The target is an AlpA family phage regulatory protein from Pseudomonas.

Target sequence: MNASDWDLSRYDPAATLIRINQVMALTGIGRATVYKLMNQSESGFPQAVKLTNSNARGAPVAWVLAEVLNWNRARIATRNEVAA

Starting minibinder sequence: MKTLEELVDIAVDAIYKIAEPIFEQVDESGLGDDDELEQAEQEIFELIGEFKNELKEIVKELQ

Backbone model:
Amino acid sequence: MNASDWDLSRYDPAATLIRINQVMALTGIGRATVYKLMNQSESGFPQAVKLTNSNARGAPVAWVLAEVLNWNRARIATRNEVAA
Amino acid sequence: MKTLEELVDIAVDAIYKIAEPIFEQVDESGLGDDDELEQAEQEIFELIGEFKNELKEIVKELQ
Repeated sequence: MNASDWDLSRYDPAATLIRINQVMALTGIGRATVYKLMNQSESGFPQAVKLTNSNARGAPVAWVLAEVLNWNRARIATRNEVAA
Repeated sequence: MKTLEELVDIAVDAIYKIAEPIFEQVDESGLGDDDELEQAEQEIFELIGEFKNELKEIVKELQ
């Protein structure tokens, strides 16, 4: 198994952490929108997890892959809703 | 009719929209390395979130 053969489908999504660039690629939304959705509690967008013990602003964070994929599924499910 | 908390959410959403050109220019400019740019953008977004939380606490006490 080579590093170039790695893909996300081969890992347990509930235990796989991904960074902002992977979140953007998987959801198709921009960096600002990812953070905006995280701060909108009603959006249901997954919260980031801290990768270090630092509470400093800007400390590295990641997202749980399964949660991002579940959000995508929920968005796909809503495309058939006409009016709510 | 909007609650005070809903008005805070509207104000914060407007801040994200006003800030978007900053992030677009940073992404296009090649300033610093990728880690420095990512950290700076993350710091800005975290500041906006802290501002939202503080505003919500203040308006909650007005009830």

All the structures and binding effects described here are computed, and none has been measured.

The first design carries E46L, in the binder's second helix, and is predicted to improve binding greatly. The starting sequence cannot be placed on the target with any confidence, whereas this one docks with L46 against target Y35 and R57. Leucine probably suits the site because an aromatic ring and the aliphatic stem of an arginine offer a nonpolar surface, where a carboxylate would be costly to bury. This design becomes the baseline.

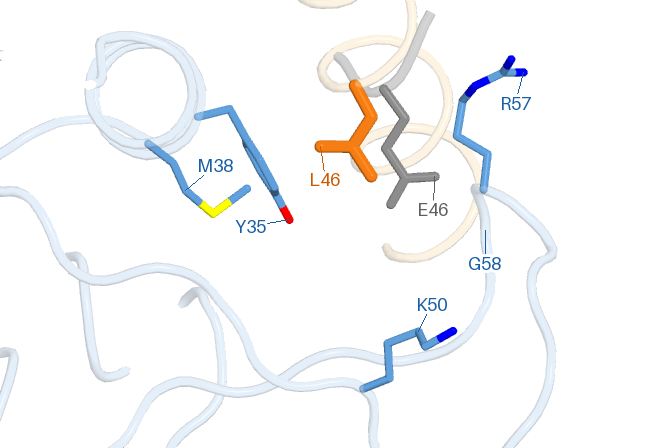
E46L near target Y35 and R57, with the old side chain in gray, the new one in orange and target residues in blue. Throughout, dashed lines are the polar contacts of just the one model drawn; some don't hold up in repeat predictions, and the text doesn't count them.

D13F/Y16F/Q39R/N53G is predicted to be severely damaging. In the baseline, the first helix uses D13 to form a salt bridge with target K36 and lays Y16 against target A32 and K36. On the second helix, Q39 rests on target G58 and N53 hydrogen-bonds to target N39. With all four replaced there is no reliable binding mode, and the loss cannot be assigned to any one of them.

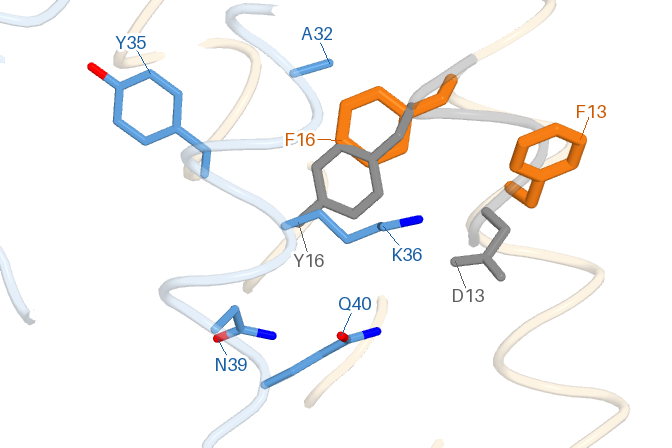
Y16F and D13F laid onto the baseline pose, near target A32, Y35 and K36.

On its own, E50W is predicted to impair binding. Binder E50 lies a helical turn beyond L46 and forms a salt bridge with target R57. The tryptophan gives up that pairing and finds no lasting contact in exchange, even though an indole can in principle stack on an arginine.

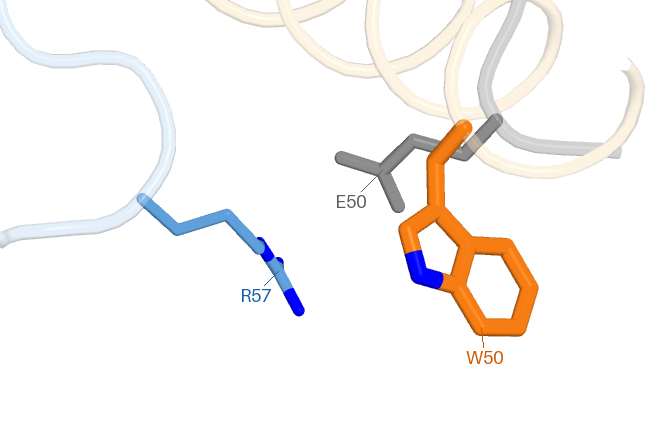
E50W beside target R57.

E50R, at the same position, is predicted to impair binding severely. The salt bridge is replaced by a like charge near target R57, and the binder no longer docks convincingly. Taken with the tryptophan, this suggests that losing the acid has a cost and that repulsion adds to it. The baseline keeps E50.

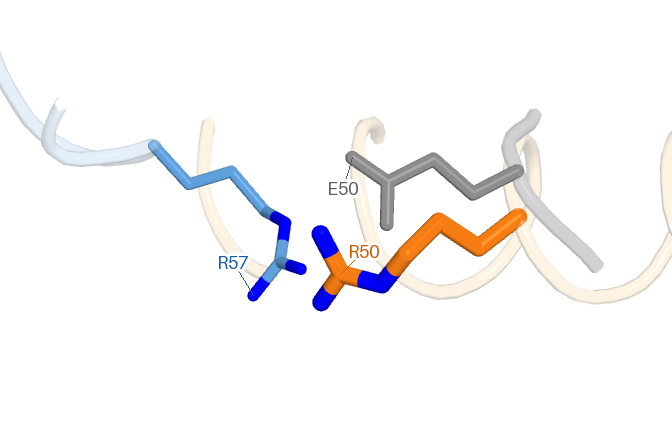
E50R superposed on the baseline pose, with target R57.

The pair D13A/E38G is predicted to be highly damaging. It removes an acid from each helix: D13, which pairs with target K36, and E38, which pairs with target R19 while lying against target I20. No dependable complex remains. Either lost salt bridge could be responsible, and glycine may also loosen the second helix.

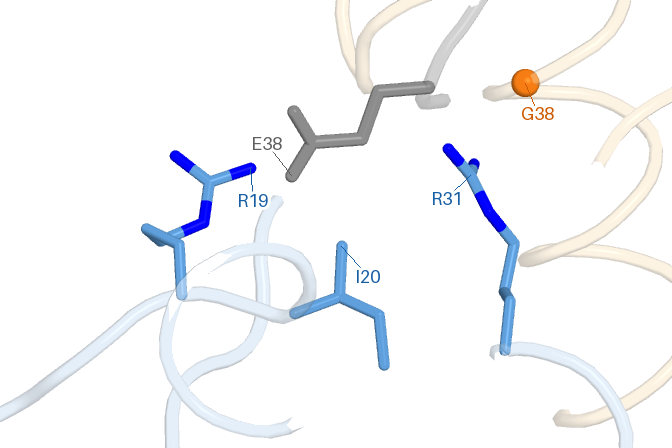
E38G with target R19, I20 and R31.

E38W/E41Q/Q42R/N53T, all on the second helix, is predicted to do great damage to binding. In the baseline, E38 and E41 form salt bridges with target R19 and R31, respectively, and N53 bonds to target N39. Binder Q42 is closely fitted, lying against target Y35 and V61 and hydrogen-bonding to the backbone of target R57 and A59. The variant has no well-defined placement. Removing two acids and adding an arginine plausibly suits this basic surface poorly, though the individual effects cannot be separated.

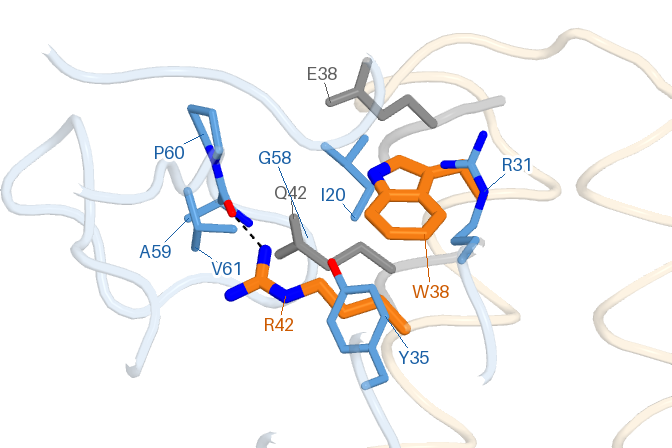
Q42R and E38W among target I20, R31, Y35, A59 and V61.

With F45I/L46Y, binding is predicted to be strongly impaired. Binder F45 covers target R31, A32 and Y35, and L46 continues that nonpolar patch toward target R57. The substitutions move the aromatic ring along by one residue, and the docking becomes uncertain. Shape may therefore matter here as well as hydrophobicity: isoleucine could cover too little, or tyrosine could crowd the leucine's site.

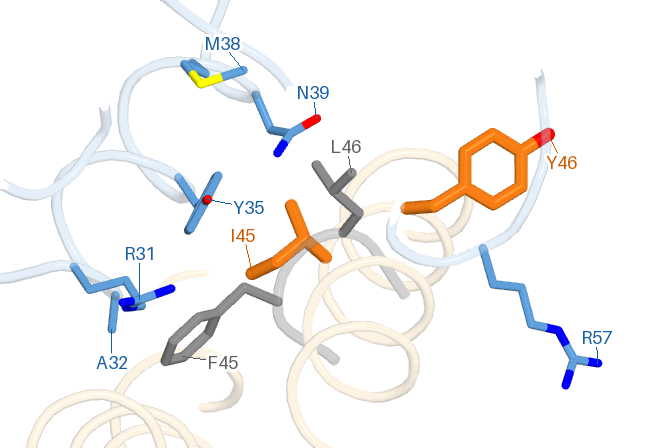
F45I and L46Y with target R31, A32, Y35 and R57.

A14E/E24D/E41S is predicted to be advantageous. Positions 14 and 24, on the first helix, make no persistent contact with the target before or after. S41 still lies against target R31 but cannot keep the glutamate's salt bridge, and binder D27 loses its own bridge to that arginine too. The contacts do not explain the gain. All three substitutions pass into the baseline.

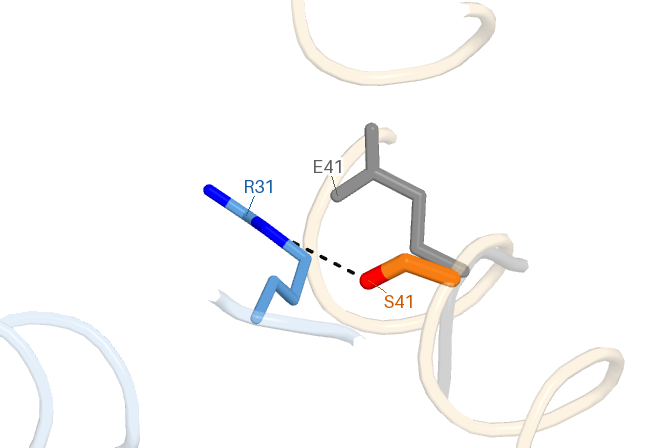
E41S beside target R31.

Next comes D27E/I44V, which is predicted to improve binding. D27, on the first helix, has no stable partner on the target in the current baseline, whereas E27 forms a salt bridge with target R31. The extra methylene presumably gives the carboxylate the reach it needs. Position 44 stays out of the interface as either residue, so the bridge is the likelier cause, although it is not tested alone. Both substitutions are carried forward.

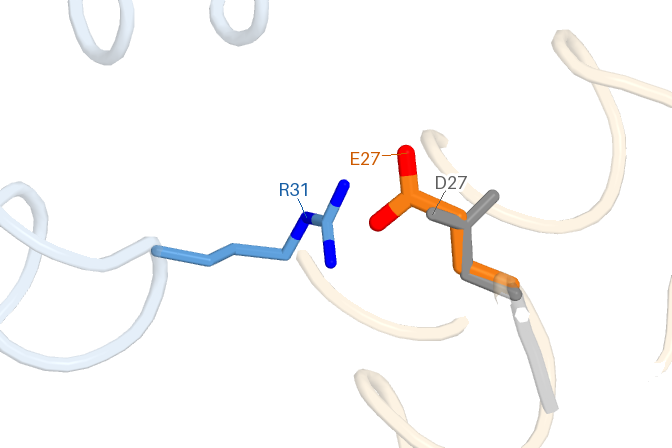
D27E beside target R31.

E20D/S29Y/L37N/G49Q is predicted to be very damaging. In the baseline, E20 rests on target A32, L37 grazes target R31, and S29 has no regular contact. The backbone of binder G49 hydrogen-bonds to target N39, a close approach that a glutamine side chain might obstruct. That remains a guess, since the variant gives no trustworthy complex to inspect.

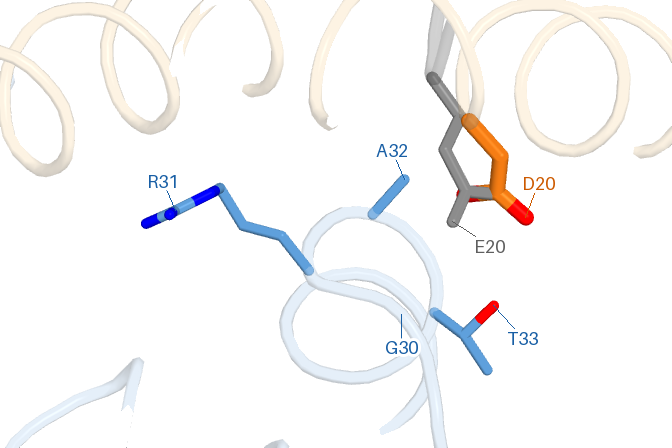
E20D near target G30, R31, A32 and T33.

For E20L/F23Q/L37D/Q42L, the prediction is a large impairment of binding. Binder F23 and L37 only brush target R31 beforehand, and E20 lies on target A32. The clearest chemical loss is at Q42, because leucine is of similar size but its side chain cannot hydrogen-bond to the backbone of target R57 and A59. This may be why the binder finds no settled position, although the other three substitutions could contribute.

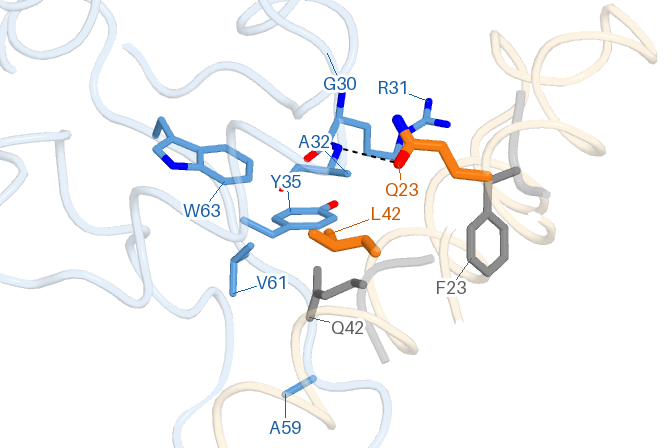
Q42L and F23Q with target R31, Y35, A59 and V61.

Y16D/E27D/F45V is predicted to impair binding heavily. Each substitution shortens an interface side chain: Y16 lies against target K36, E27 reaches target R31, and F45 spans target R31, A32 and Y35. The variant cannot be docked reliably. Both designs that put a smaller, β-branched residue at position 45 fare badly, which is consistent with a need for the ring, though neither isolates it.

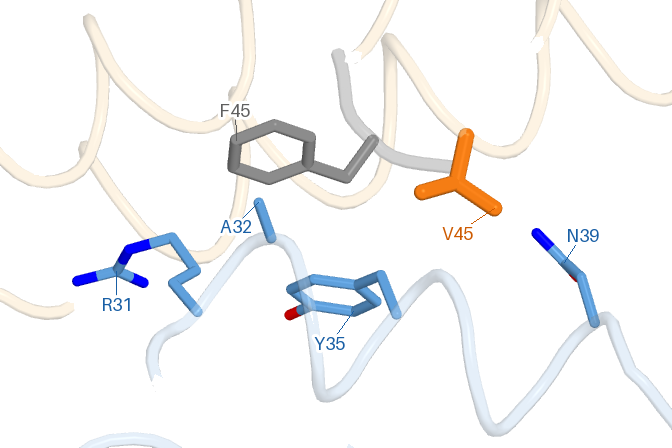
F45V with target R31, A32, Y35 and N39.

The combination E20Q/E43S/E50R is predicted to be strongly damaging. Q20 keeps its contact with target A32 and adds a hydrogen bond to that backbone, while S43 and binder K52 gain bonds to the backbone of target G58 and N39, respectively. Around target R57, however, much comes undone. R50 makes no salt bridge, binder L46 and L47 lose their packing on the arginine, and Q42 loses its bond to that residue's backbone. The new hydrogen bonds apparently cannot compensate, and E50R is the main suspect, given its earlier effect alone.

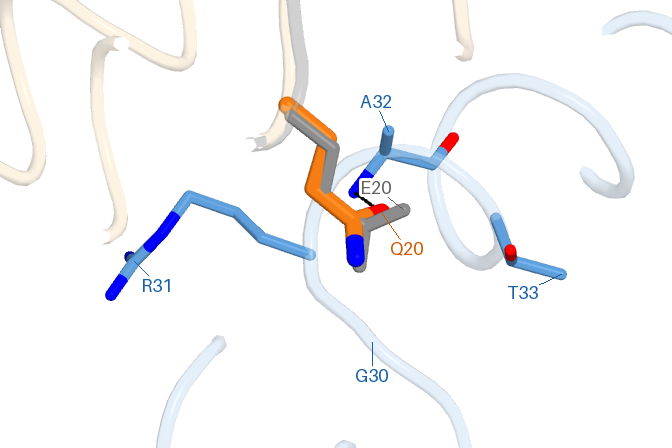
E20Q near target G30, R31, A32 and T33.

L37D/S41E/Q42F is predicted to impair binding sharply. L37 and S41 both sit by target R31, the leucine only marginally, and glutamate at 41 was compatible with docking in an earlier baseline. Suspicion thus falls on Q42F, which puts a bulky ring where an amide bonds to the backbone of target R57 and A59. As with the designs containing arginine or leucine there, no credible binding mode emerges, but each of the three carries other substitutions.

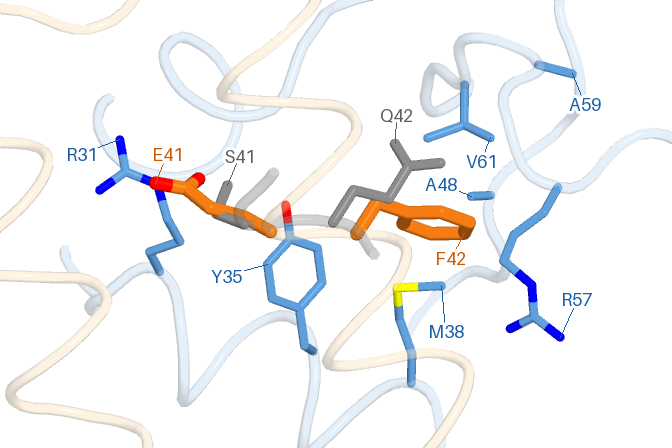
Q42F and S41E among target R31, Y35, R57, A59 and V61.

D34S/N53K is predicted to be damaging. Position 34, early in the second helix, has no consistent contact with the target in either form. N53 hydrogen-bonds to target N39, whereas the longer, more flexible lysine only skims it. Losing that bond is the simplest explanation, although the shift toward positive charge may also be unfavorable near a basic surface.

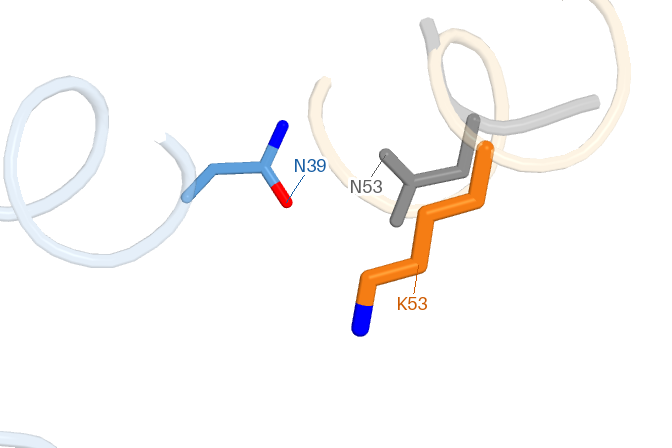
N53K beside target N39.

Two aspartates, Y16D/L46D, are predicted to be severely damaging. The binder shifts on the target, and position 16 moves from target K36 to target N39. D46 forms a salt bridge with target K50, bonds to the backbone of target G58 and still touches target R57, but lacks the leucine's contact with target Y35. Binder E20 slides from target A32 to K36, binder F23 settles on target A32 and Y35, and Q42 loses both its bonds to the target backbone. A new salt bridge seems poor payment for disturbing the original fit.

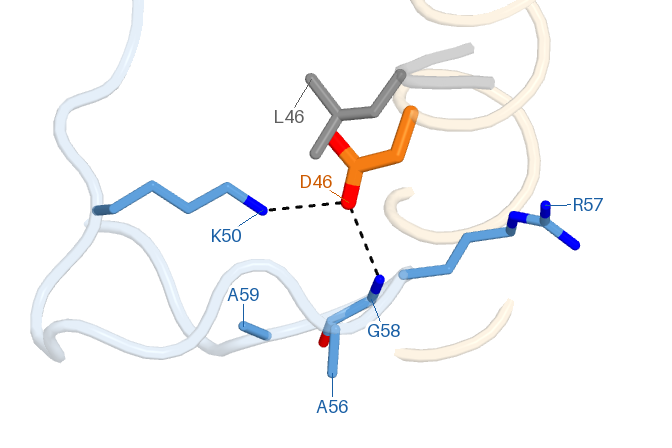
L46D near target K50, R57 and G58, with the baseline binder laid onto the variant's pose.

E20D/D34S/L37N/G49P is predicted to impair binding greatly. D20 stays on target A32 and gains a bond to its backbone, S34 remains out of contact, and N37 gives up a faint touch on target R31, which binder S41 also leaves. P49 presses against target N39 in place of the glycine's backbone hydrogen bond, and binder N53 loses its bond to the same asparagine. Proline lacks an amide hydrogen and distorts helices, so it is a likely contributor.

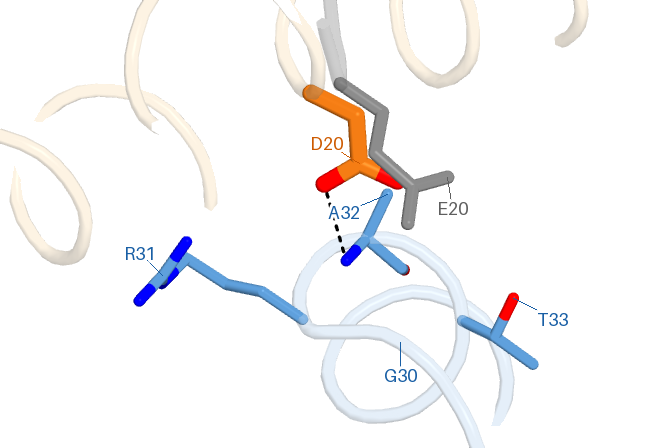
E20D with target G30, R31, A32 and T33.

E6Q/V12A/A40S/E50D is predicted to be advantageous. Positions 6 and 12 on the first helix and 40 on the second make no sustained contact with the target before or after. D50 preserves the salt bridge with target R57 that tryptophan and arginine could not supply. Keeping the charge may explain why aspartate is tolerated, but the contacts do not show where the improvement comes from. All four substitutions are kept.

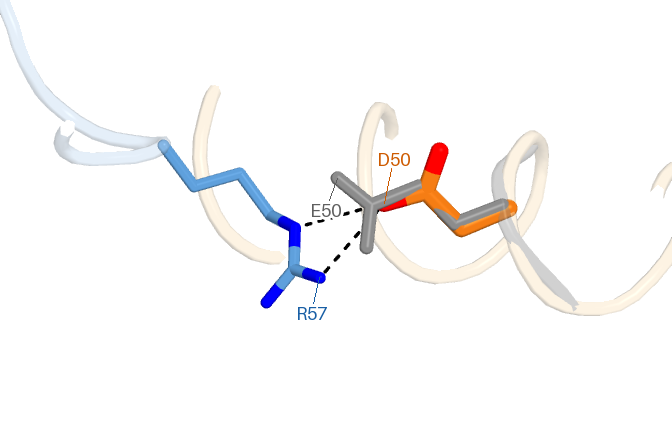
E50D beside target R57.

This last design is the best of the run. It carries E6Q/V12A/A14E/E24D/D27E/A40S/E41S/I44V/E46L/E50D, has a confidently modelled interface and is predicted to bind far better than the starting sequence.

Final sequence: MKTLEQLVDIAADEIYKIAEPIFDQVEESGLGDDDELEQSSQEVFLLIGDFKNELKEIVKELQ

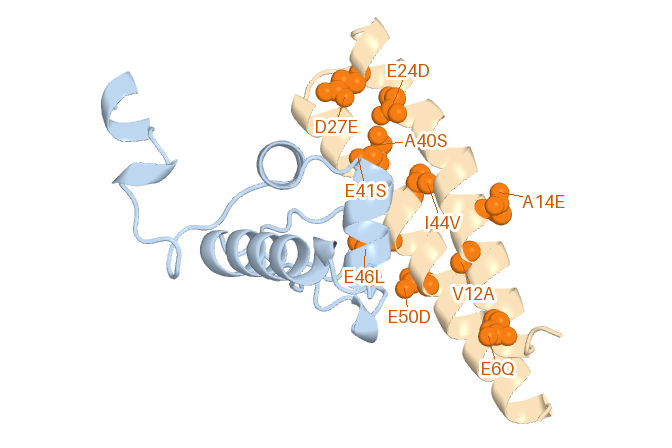
The final complex, with the target in pale blue, the binder in pale orange and side chains that differ from the start as orange spheres.

The predictions favor a binder whose second helix presents a nonpolar center to target Y35, with phenylalanine at 45 and leucine at 46, the one substitution that gives a gain by itself. Beside them they favor glutamine at 42, which in the final model hydrogen-bonds to target Y35 and to the backbone of target R57 and A59. Binder Q39, E43 and L47 add packing along the target loop at R57 and G58.

Around that center, the models favor acids that can reach the target's arginines: glutamate at 27 for R31, glutamate at 38 for R19, and aspartate or glutamate at 50 for R57. Binder G49 and N53 supply hydrogen bonds to target N39, while Y16, E20 and L37 rest on target K36, A32 and R31, respectively.

The clearest thing to avoid is losing the acid at 50, especially to a positive charge. The evidence from combined substitutions is less direct, but it argues against replacing Q42, shrinking F45 or Y16, putting an acid or tyrosine at 46, removing the acid at 38, and disturbing G49 or N53. Extra polar contacts are not expected to help when they come at the expense of the fit around target Y35, N39 and R57.